Scientist: The target is a KfrA N-terminal DNA-binding domain-containing protein from Caballeronia.

Target sequence: MEDFDEALYHVWQANLNVLTGSPGGASRLARMMTFSPSHMKLIVAGRRAFSEEFVRGVETVTGLPAHWMDERRSAADIPPEAQRAMDEETPVAVFRGTAHPAPKRPVLRGPEPLLSQTEATRRIADQALQQAETHRRDLVFRRNRELLVQDLRRLERQLALLQLDNMTPKAEELLASDKLSEAVKADLSGRLEQIDKHKKLLQQHVEKLAALLSNADDA

Starting minibinder: MSKKEKRREEKEERLEELLEEGSEILDDVEENGEPDEDDVFAMLDINEEYQEISLELEEEEAE

Co-folded model of the target and the binder:
């Protein structure tokens, strides 16, 4: 279990969103780091993984104190120098490590030699997000609203199937008992963790698709 | 119907079967008040097969 590393990654993600919260902030940060703006946008949206080297690079180009990103921050916590650098797209220092966000993933959990259940879940979720973004663009063209509704219905059925809330108390009882071998308990625990991650990703995508449909109805 | 379309239709039919099987397990849990060990593992199996078939269908559409 890598709960500590996962928690730190979520802190980094949240702080990155704070730093890039102004309109165009992700694009400016990308150019400050000599990155592709589209890949930075995907990183900010949580659709592309990033490394600790990338996080240190963010601190370097903005002039944030080393490891500033390692604690949860708000917009009020941003030092004036870093805010000015972000607003004026004026890097405080050159990022010499040259992060490689486009083809690379952060080493949060070790290598990715094969498609795991976590990767399968992430790919399904990522493709749903890409479809939602395509449908958002196509709302200008009106022709894909019915496809968006169908995609939302499919995701809602998947989410309903993945709701293991009725099973969780029994699963915890089984993990705590002597009834199952330690090997079976480890398998059960790992499978529950993977389903929970998939559920959270699907919930995010359902909310985004529902928002896209709401905006289309207001137009 | 091509072999590709037939295979895709079979996979989509299996996904609907999985949703129905999961719904039956949830109905049994509601009637019994709480799940048993078999319900837990059956629901995990259903969710995992659903995910695998969904990935297969997405990969085929990417061609």
């Amino acid at each position: 279990m890598e709960d500590f590393d996962e928690a730190l990654y979520h802190v980094w993600q949240a702080n990155l969103n704070v730093l890039t919260g102004s309109p165009g902030g992700a694009s400016r940060l990308a150019r400050m780091m000599t990155f592709s703006p589209s890949h930075m946008k995907l990183i900010v949206a949580g659709r592309r993984a990033f490394s600790e080297e990338f996080v240190r690079g963010v601190e370097t180009v903005t002039g944030l104190p080393a490891h500033w990103m390692d604690e949860r921050r708000s917009a009020a916590d941003i030092p004036p120098e870093a805010q000015r650098a972000m607003d004026e797209e004026t890097p405080v220092a050159v990022f010499r490590g040259t992060a490689h966000p486009a083809p690379k993933r952060p080493v949060l959990r070790g290598p990715e030699p094969l498609l795991s259940q976590t990767e399968a879940t992430r790919r399904i979720a990522d493709q749903a997000l890409q479809q939602a973004e395509t449908h958002r663009r196509d709302l200008v063209f009106r022709r894909n609203r019915e496809l968006l509704v169908q995609d939302l219905r499919r995701l809602e059925r998947q989410l309903a199937l993945l709701q293991l809330d009725n099973m969780t108390p029994k699963a915890e009882e089984l993990l705590a008992s002597d009834k199952l071998s330690e090997a079976v308990k480890a398998d059960l625990s790992g499978r529950l963790e993977q389903i929970d991650k998939h559920k959270k990703l699907l919930q995010q995508h359902v909310e985004k698709l529902a928002a896209l449909l709401s905006n289309a109805d207001d137009a | 119907m091509s072999k590709k379309e037939k295979r895709r239709e079979e996979k989509e039919e299996r996904l609907e079967e999985l949703l129905e099987e999961g719904s039956e397990i949830l109905d049994d849990v509601e009637e019994n008040g709480e799940p048993d060990e078999d319900d837990v593992f059956a629901m995990l199996d259903i969710n995992e097969e659903y995910q695998e078939i969904s990935l297969e269908l997405e990969e085929e559409e990417a061609e």

Colleague: Every structure and binding outcome here is computed, not measured.

Scientist: The first trial changes the binder with L26M in helix 1 and V40W in helix 2. What happens?

Colleague: Predicted affinity falls sharply. V40 sat against the target's M167, K170 and L174, while L26 only grazed N166 and M167. The variant has no reliable pose. Tryptophan may be too bulky there, but the changes aren't tested separately.

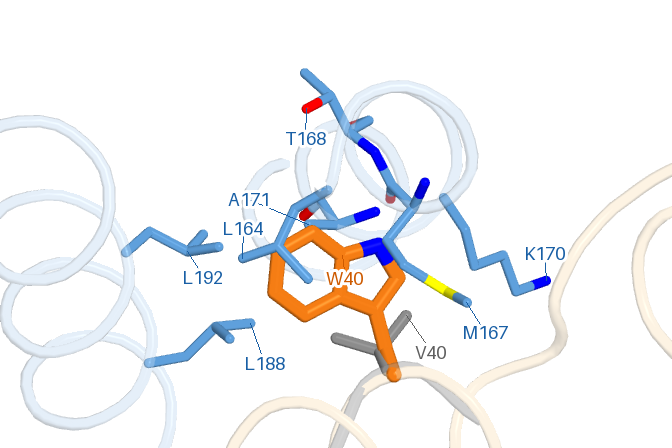
V40W overlaid on the earlier pose near target M167, K170 and A171, with old side chains gray, new ones orange and target residues blue. Throughout, dashed lines are the polar contacts of just the one model drawn; some don't hold up in repeat predictions, and the text doesn't count them.

Scientist: What about L26K with Q51K, in helix 2?

Colleague: That is a far better predicted binder, and becomes the running best. K26 hydrogen-bonds to the backbone of target A160 and Q163, which leucine's side chain cannot do. K51 rests against target H198 without glutamine's hydrogen bond. The pose shifts and some contacts go, so neither lysine earns sole credit.

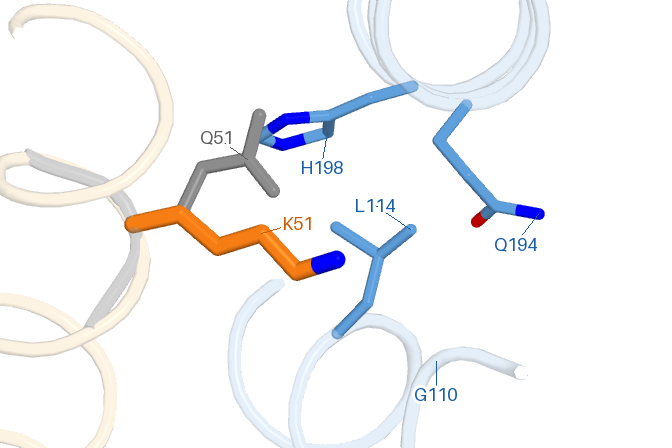
Q51K near target Q194 and H198, with the old binder overlaid on the new pose.

Scientist: And E31V in helix 1 with E58A in helix 2?

Colleague: Predicted binding is essentially unchanged, so neither is kept. Position 31 has no steady target contact either way, and alanine gives up E58's contact with target A120, apparently a dispensable one.

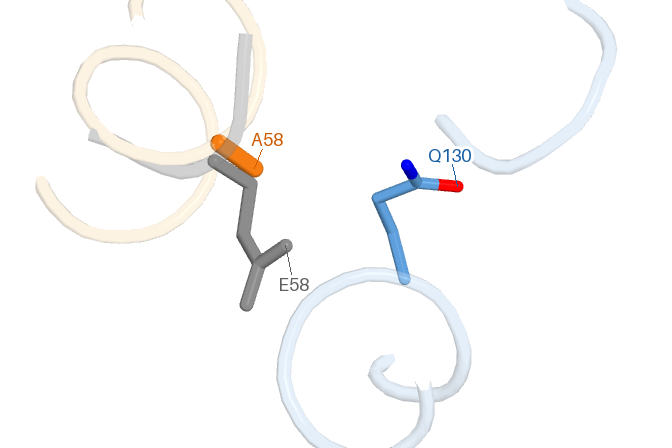
E58A with target Q130, the old binder overlaid on the new pose.

Scientist: How do D45F and Y50L, both in helix 2, fare?

Colleague: The design is predicted to bind much more weakly, with no trustworthy pose. D45 formed a salt bridge with target R191, and Y50 lay against Q158 and L161. Losing the charge, the ring or both could explain it.

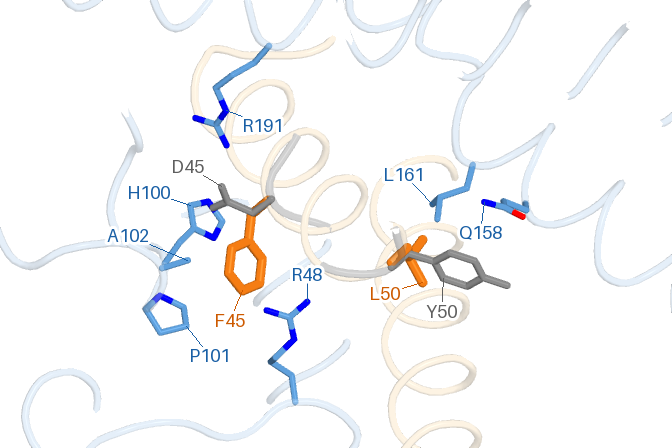
D45F and Y50L overlaid on the earlier pose, with target Q158, L161 and R191.

Scientist: In the same helix, M43F and N47H?

Colleague: Predicted binding is greatly reduced. F43 keeps methionine's contacts with target L164 and M167 and adds L161. H47 still touches L162 and I195, but lacks asparagine's hydrogen bond to the L161 backbone. Binder L44 and I46 also lose packing, suggesting the rings fit poorly here.

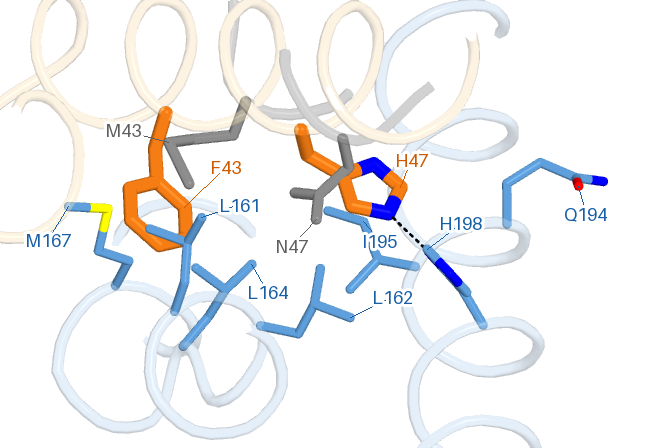
N47H and M43F among target L161, L162, L164, M167 and I195.

Scientist: Take G22D and V29F in helix 1, with D38E and L55I in helix 2.

Colleague: That makes a far poorer predicted binder, which can't be placed with confidence. G22 lay just by target L161, and V29 against N166 and M167, so larger side chains may crowd them. D38 brushed target S36 and L55 touched Q117; any of these changes could contribute.

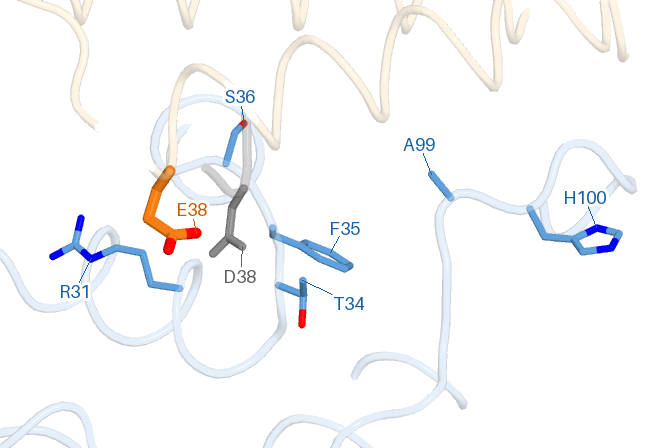
D38E near target T34, F35 and S36.

Scientist: What of E17Q in helix 1, P35E in the loop, and D39L and F41Y in helix 2?

Colleague: Predicted affinity drops steeply, and the pose is uncertain. E17 had no steady partner, but P35 touched target M167 and K170, D39 touched M167, and F41 met L188. A hydroxyl beside that leucine may be unwelcome, though it isn't isolated.

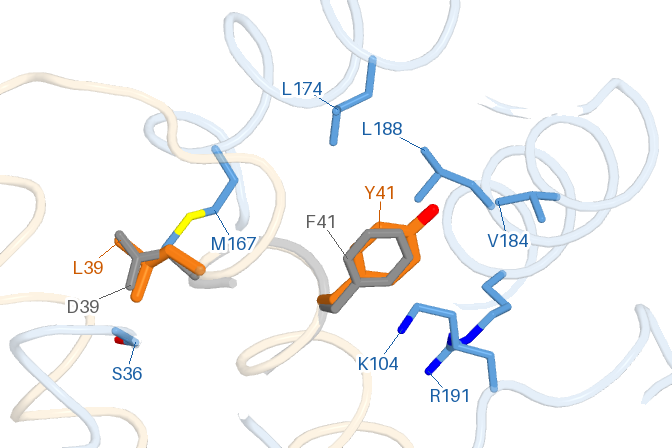
F41Y and D39L overlaid on the earlier pose, with target M167, L174 and L188.

Scientist: Suppose helix 2 gets A42Y and D45W.

Colleague: It is predicted to bind far more weakly. Y42 reaches target S36 and P103, where alanine had no steady contact, and W45 meets P103 and P106. But the R191 salt bridge goes, as does binder K51's packing on H198. The new contacts seem a poor trade.

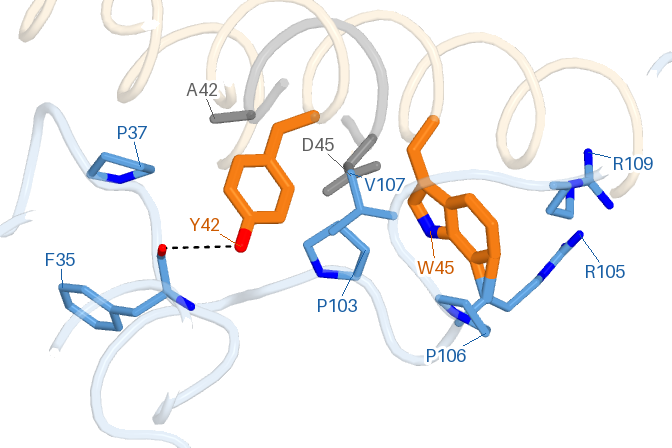
D45W and A42Y near target F35, P103 and P106.

Scientist: And D28L in helix 1 with E58F?

Colleague: Predicted binding is heavily reduced. Position 28, previously free, meets target A45 and R47, and F58 trades A120 for I124 and Q127. The binder shifts, gaining salt bridges to target R47 and R48 but losing K26's bond to Q163. These contacts don't readily explain so large a drop.

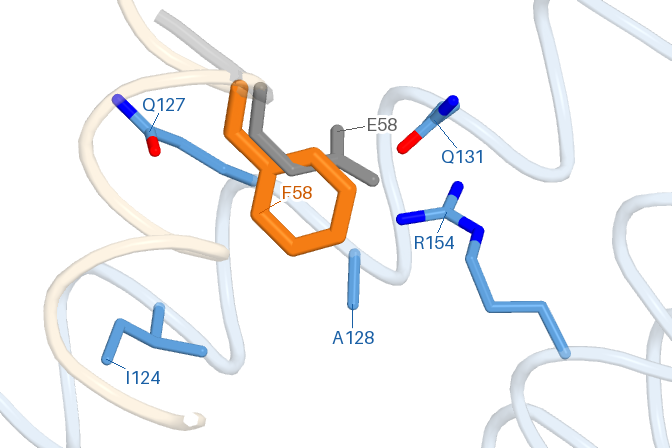
E58F near target I124 and Q127, with the old binder overlaid on the new pose.

Scientist: What do E10R in helix 1 and P35A in the loop do?

Colleague: Predicted affinity rises, and both join the running best. Position 10 has no steady target contact before or after, and A35 keeps proline's contact with M167 but not K170. The pose shifts, yet the contacts don't account for the gain.

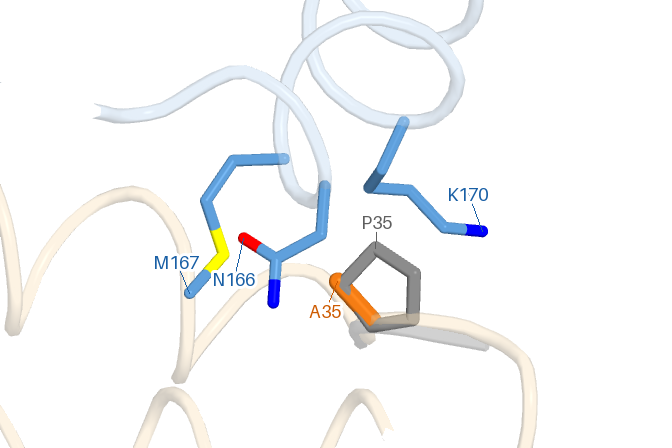
P35A beside target N166, M167 and K170, with the old binder overlaid on the new pose.

Scientist: Then L19F, D28N and E30D in helix 1, plus E58D?

Colleague: This is predicted to bind more tightly, and becomes the running best. F19 covers target R157 and L161 as leucine did, with a broader face. D30 hydrogen-bonds to N166, which glutamate only skimmed. Position 58, by now without a partner, gains a salt bridge to R154, while N28 stays free. Several of these may contribute.

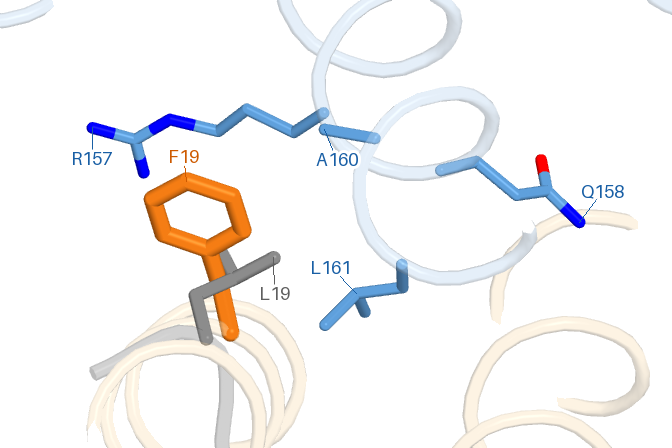
L19F beside target R157, Q158 and L161.

Scientist: How about E13Y, L18N and K26S in helix 1, with E48V in helix 2?

Colleague: Predicted binding is greatly reduced, and no dependable pose emerges. E13 and L18 made little or no contact. Serine is probably too short for K26's bonds to the target backbone, and valine cannot replace E48's salt bridge with R191.

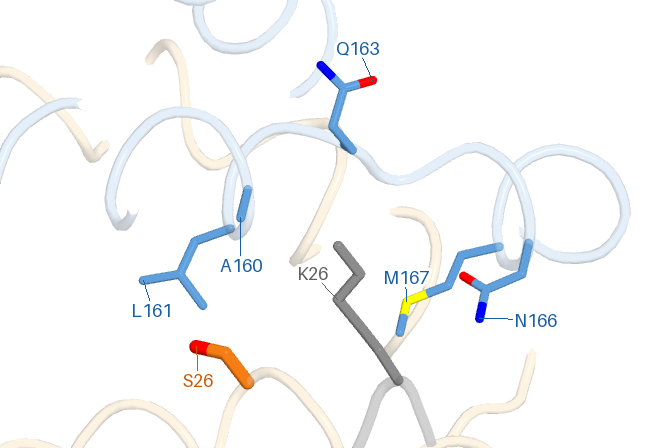
K26S overlaid on the earlier pose near target A160, Q163 and N166.

Scientist: What follows from E12D and F19Q, both in helix 1?

Colleague: A poorer predicted binder. Position 12 stays clear of the target, while Q19 keeps R157 but loses L161, probably because an amide suits leucine less than a ring does. Binder L15, Y50 and S54 also lose contacts with target R154.

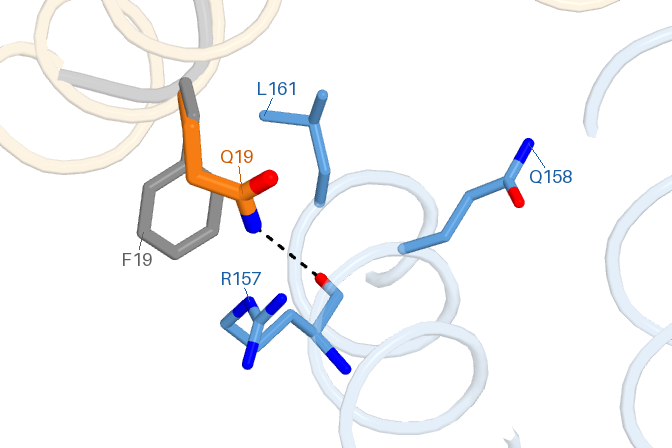
F19Q near target R157 and L161, with the old binder overlaid on the new pose.

Scientist: And I46Q with E48Y, in helix 2?

Colleague: Predicted affinity falls a long way. Q46 only grazes target L161, where isoleucine packed, and Y48 finds no steady partner in place of the R191 salt bridge. Either loss could matter.

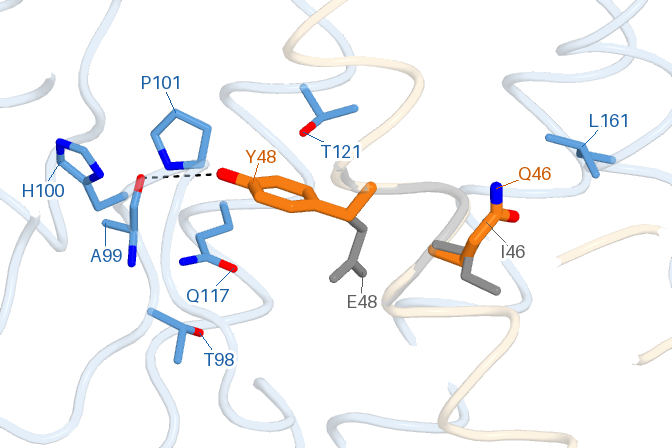
E48Y and I46Q with target H100, Q117 and L161, the old binder overlaid on the new pose.

Scientist: What about E16D and K26L, in helix 1?

Colleague: Predicted binding stays about level, and the running best stands. D16 forms a salt bridge with target R157, which glutamate only brushed. L26 loses lysine's hydrogen bonds and touches the target lightly. The effects may cancel, or those bonds may matter less than they seemed to.

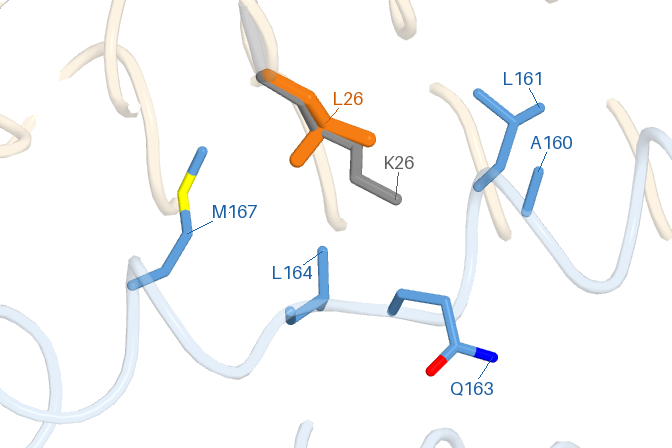
K26L near target A160, Q163 and M167, with the old binder overlaid on the new pose.

Scientist: And L15D in helix 1 with E48K?

Colleague: The variant is predicted to bind much more weakly, with no convincing placement. L15 packed against target R154, and aspartate removes that nonpolar surface. K48 would put a positive charge where glutamate paired with R191, plausibly causing repulsion.

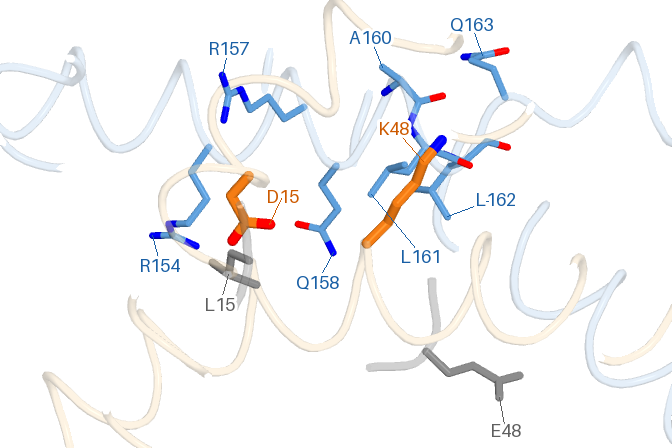
L15D and E48K overlaid on the earlier pose, with target R154, R157 and L161.

Scientist: Which design is best overall?

Colleague: The one carrying E10R, L19F, L26K, D28N, E30D, P35A, Q51K and E58D. It is a far better predicted binder than the start, with a confidently modelled interface.

Final sequence: MSKKEKRRERKEERLEELFEEGSEIKDNVDENGEADEDDVFAMLDINEEYKEISLELDEEEAE

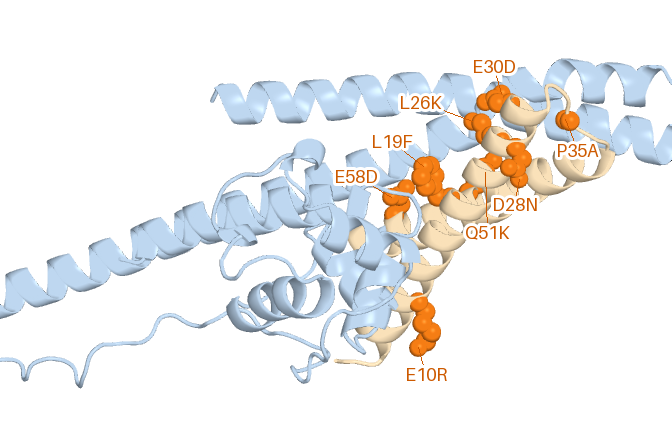
The final complex, target pale blue and binder pale orange, with side chains that differ from the start as orange spheres.

Scientist: So what does this target want?

Colleague: The predictions favor nonpolar side chains against its helices: binder F19 and I46 on L161, M43 on L164 and M167, V40 on L174, F41 on L188, and L44 on L192. Binder N47 supplies an amide for the backbone of L161 and L162, and Y50 a ring against R154, Q158 and L161.

They also favor acidic residues facing the target's arginines, with D45 and E48 at R191 and D58 at R154. Every variant that replaces D45 or E48 is a much poorer predicted binder. Binder K26 and D30 add hydrogen bonds around target Q163 and N166, though K26 can give way to leucine alongside E16D.

They disfavor large rings at binder positions 40, 43 and 47, and polar replacements at 19 and 46. Since the changes always come in groups, each preference remains an inference.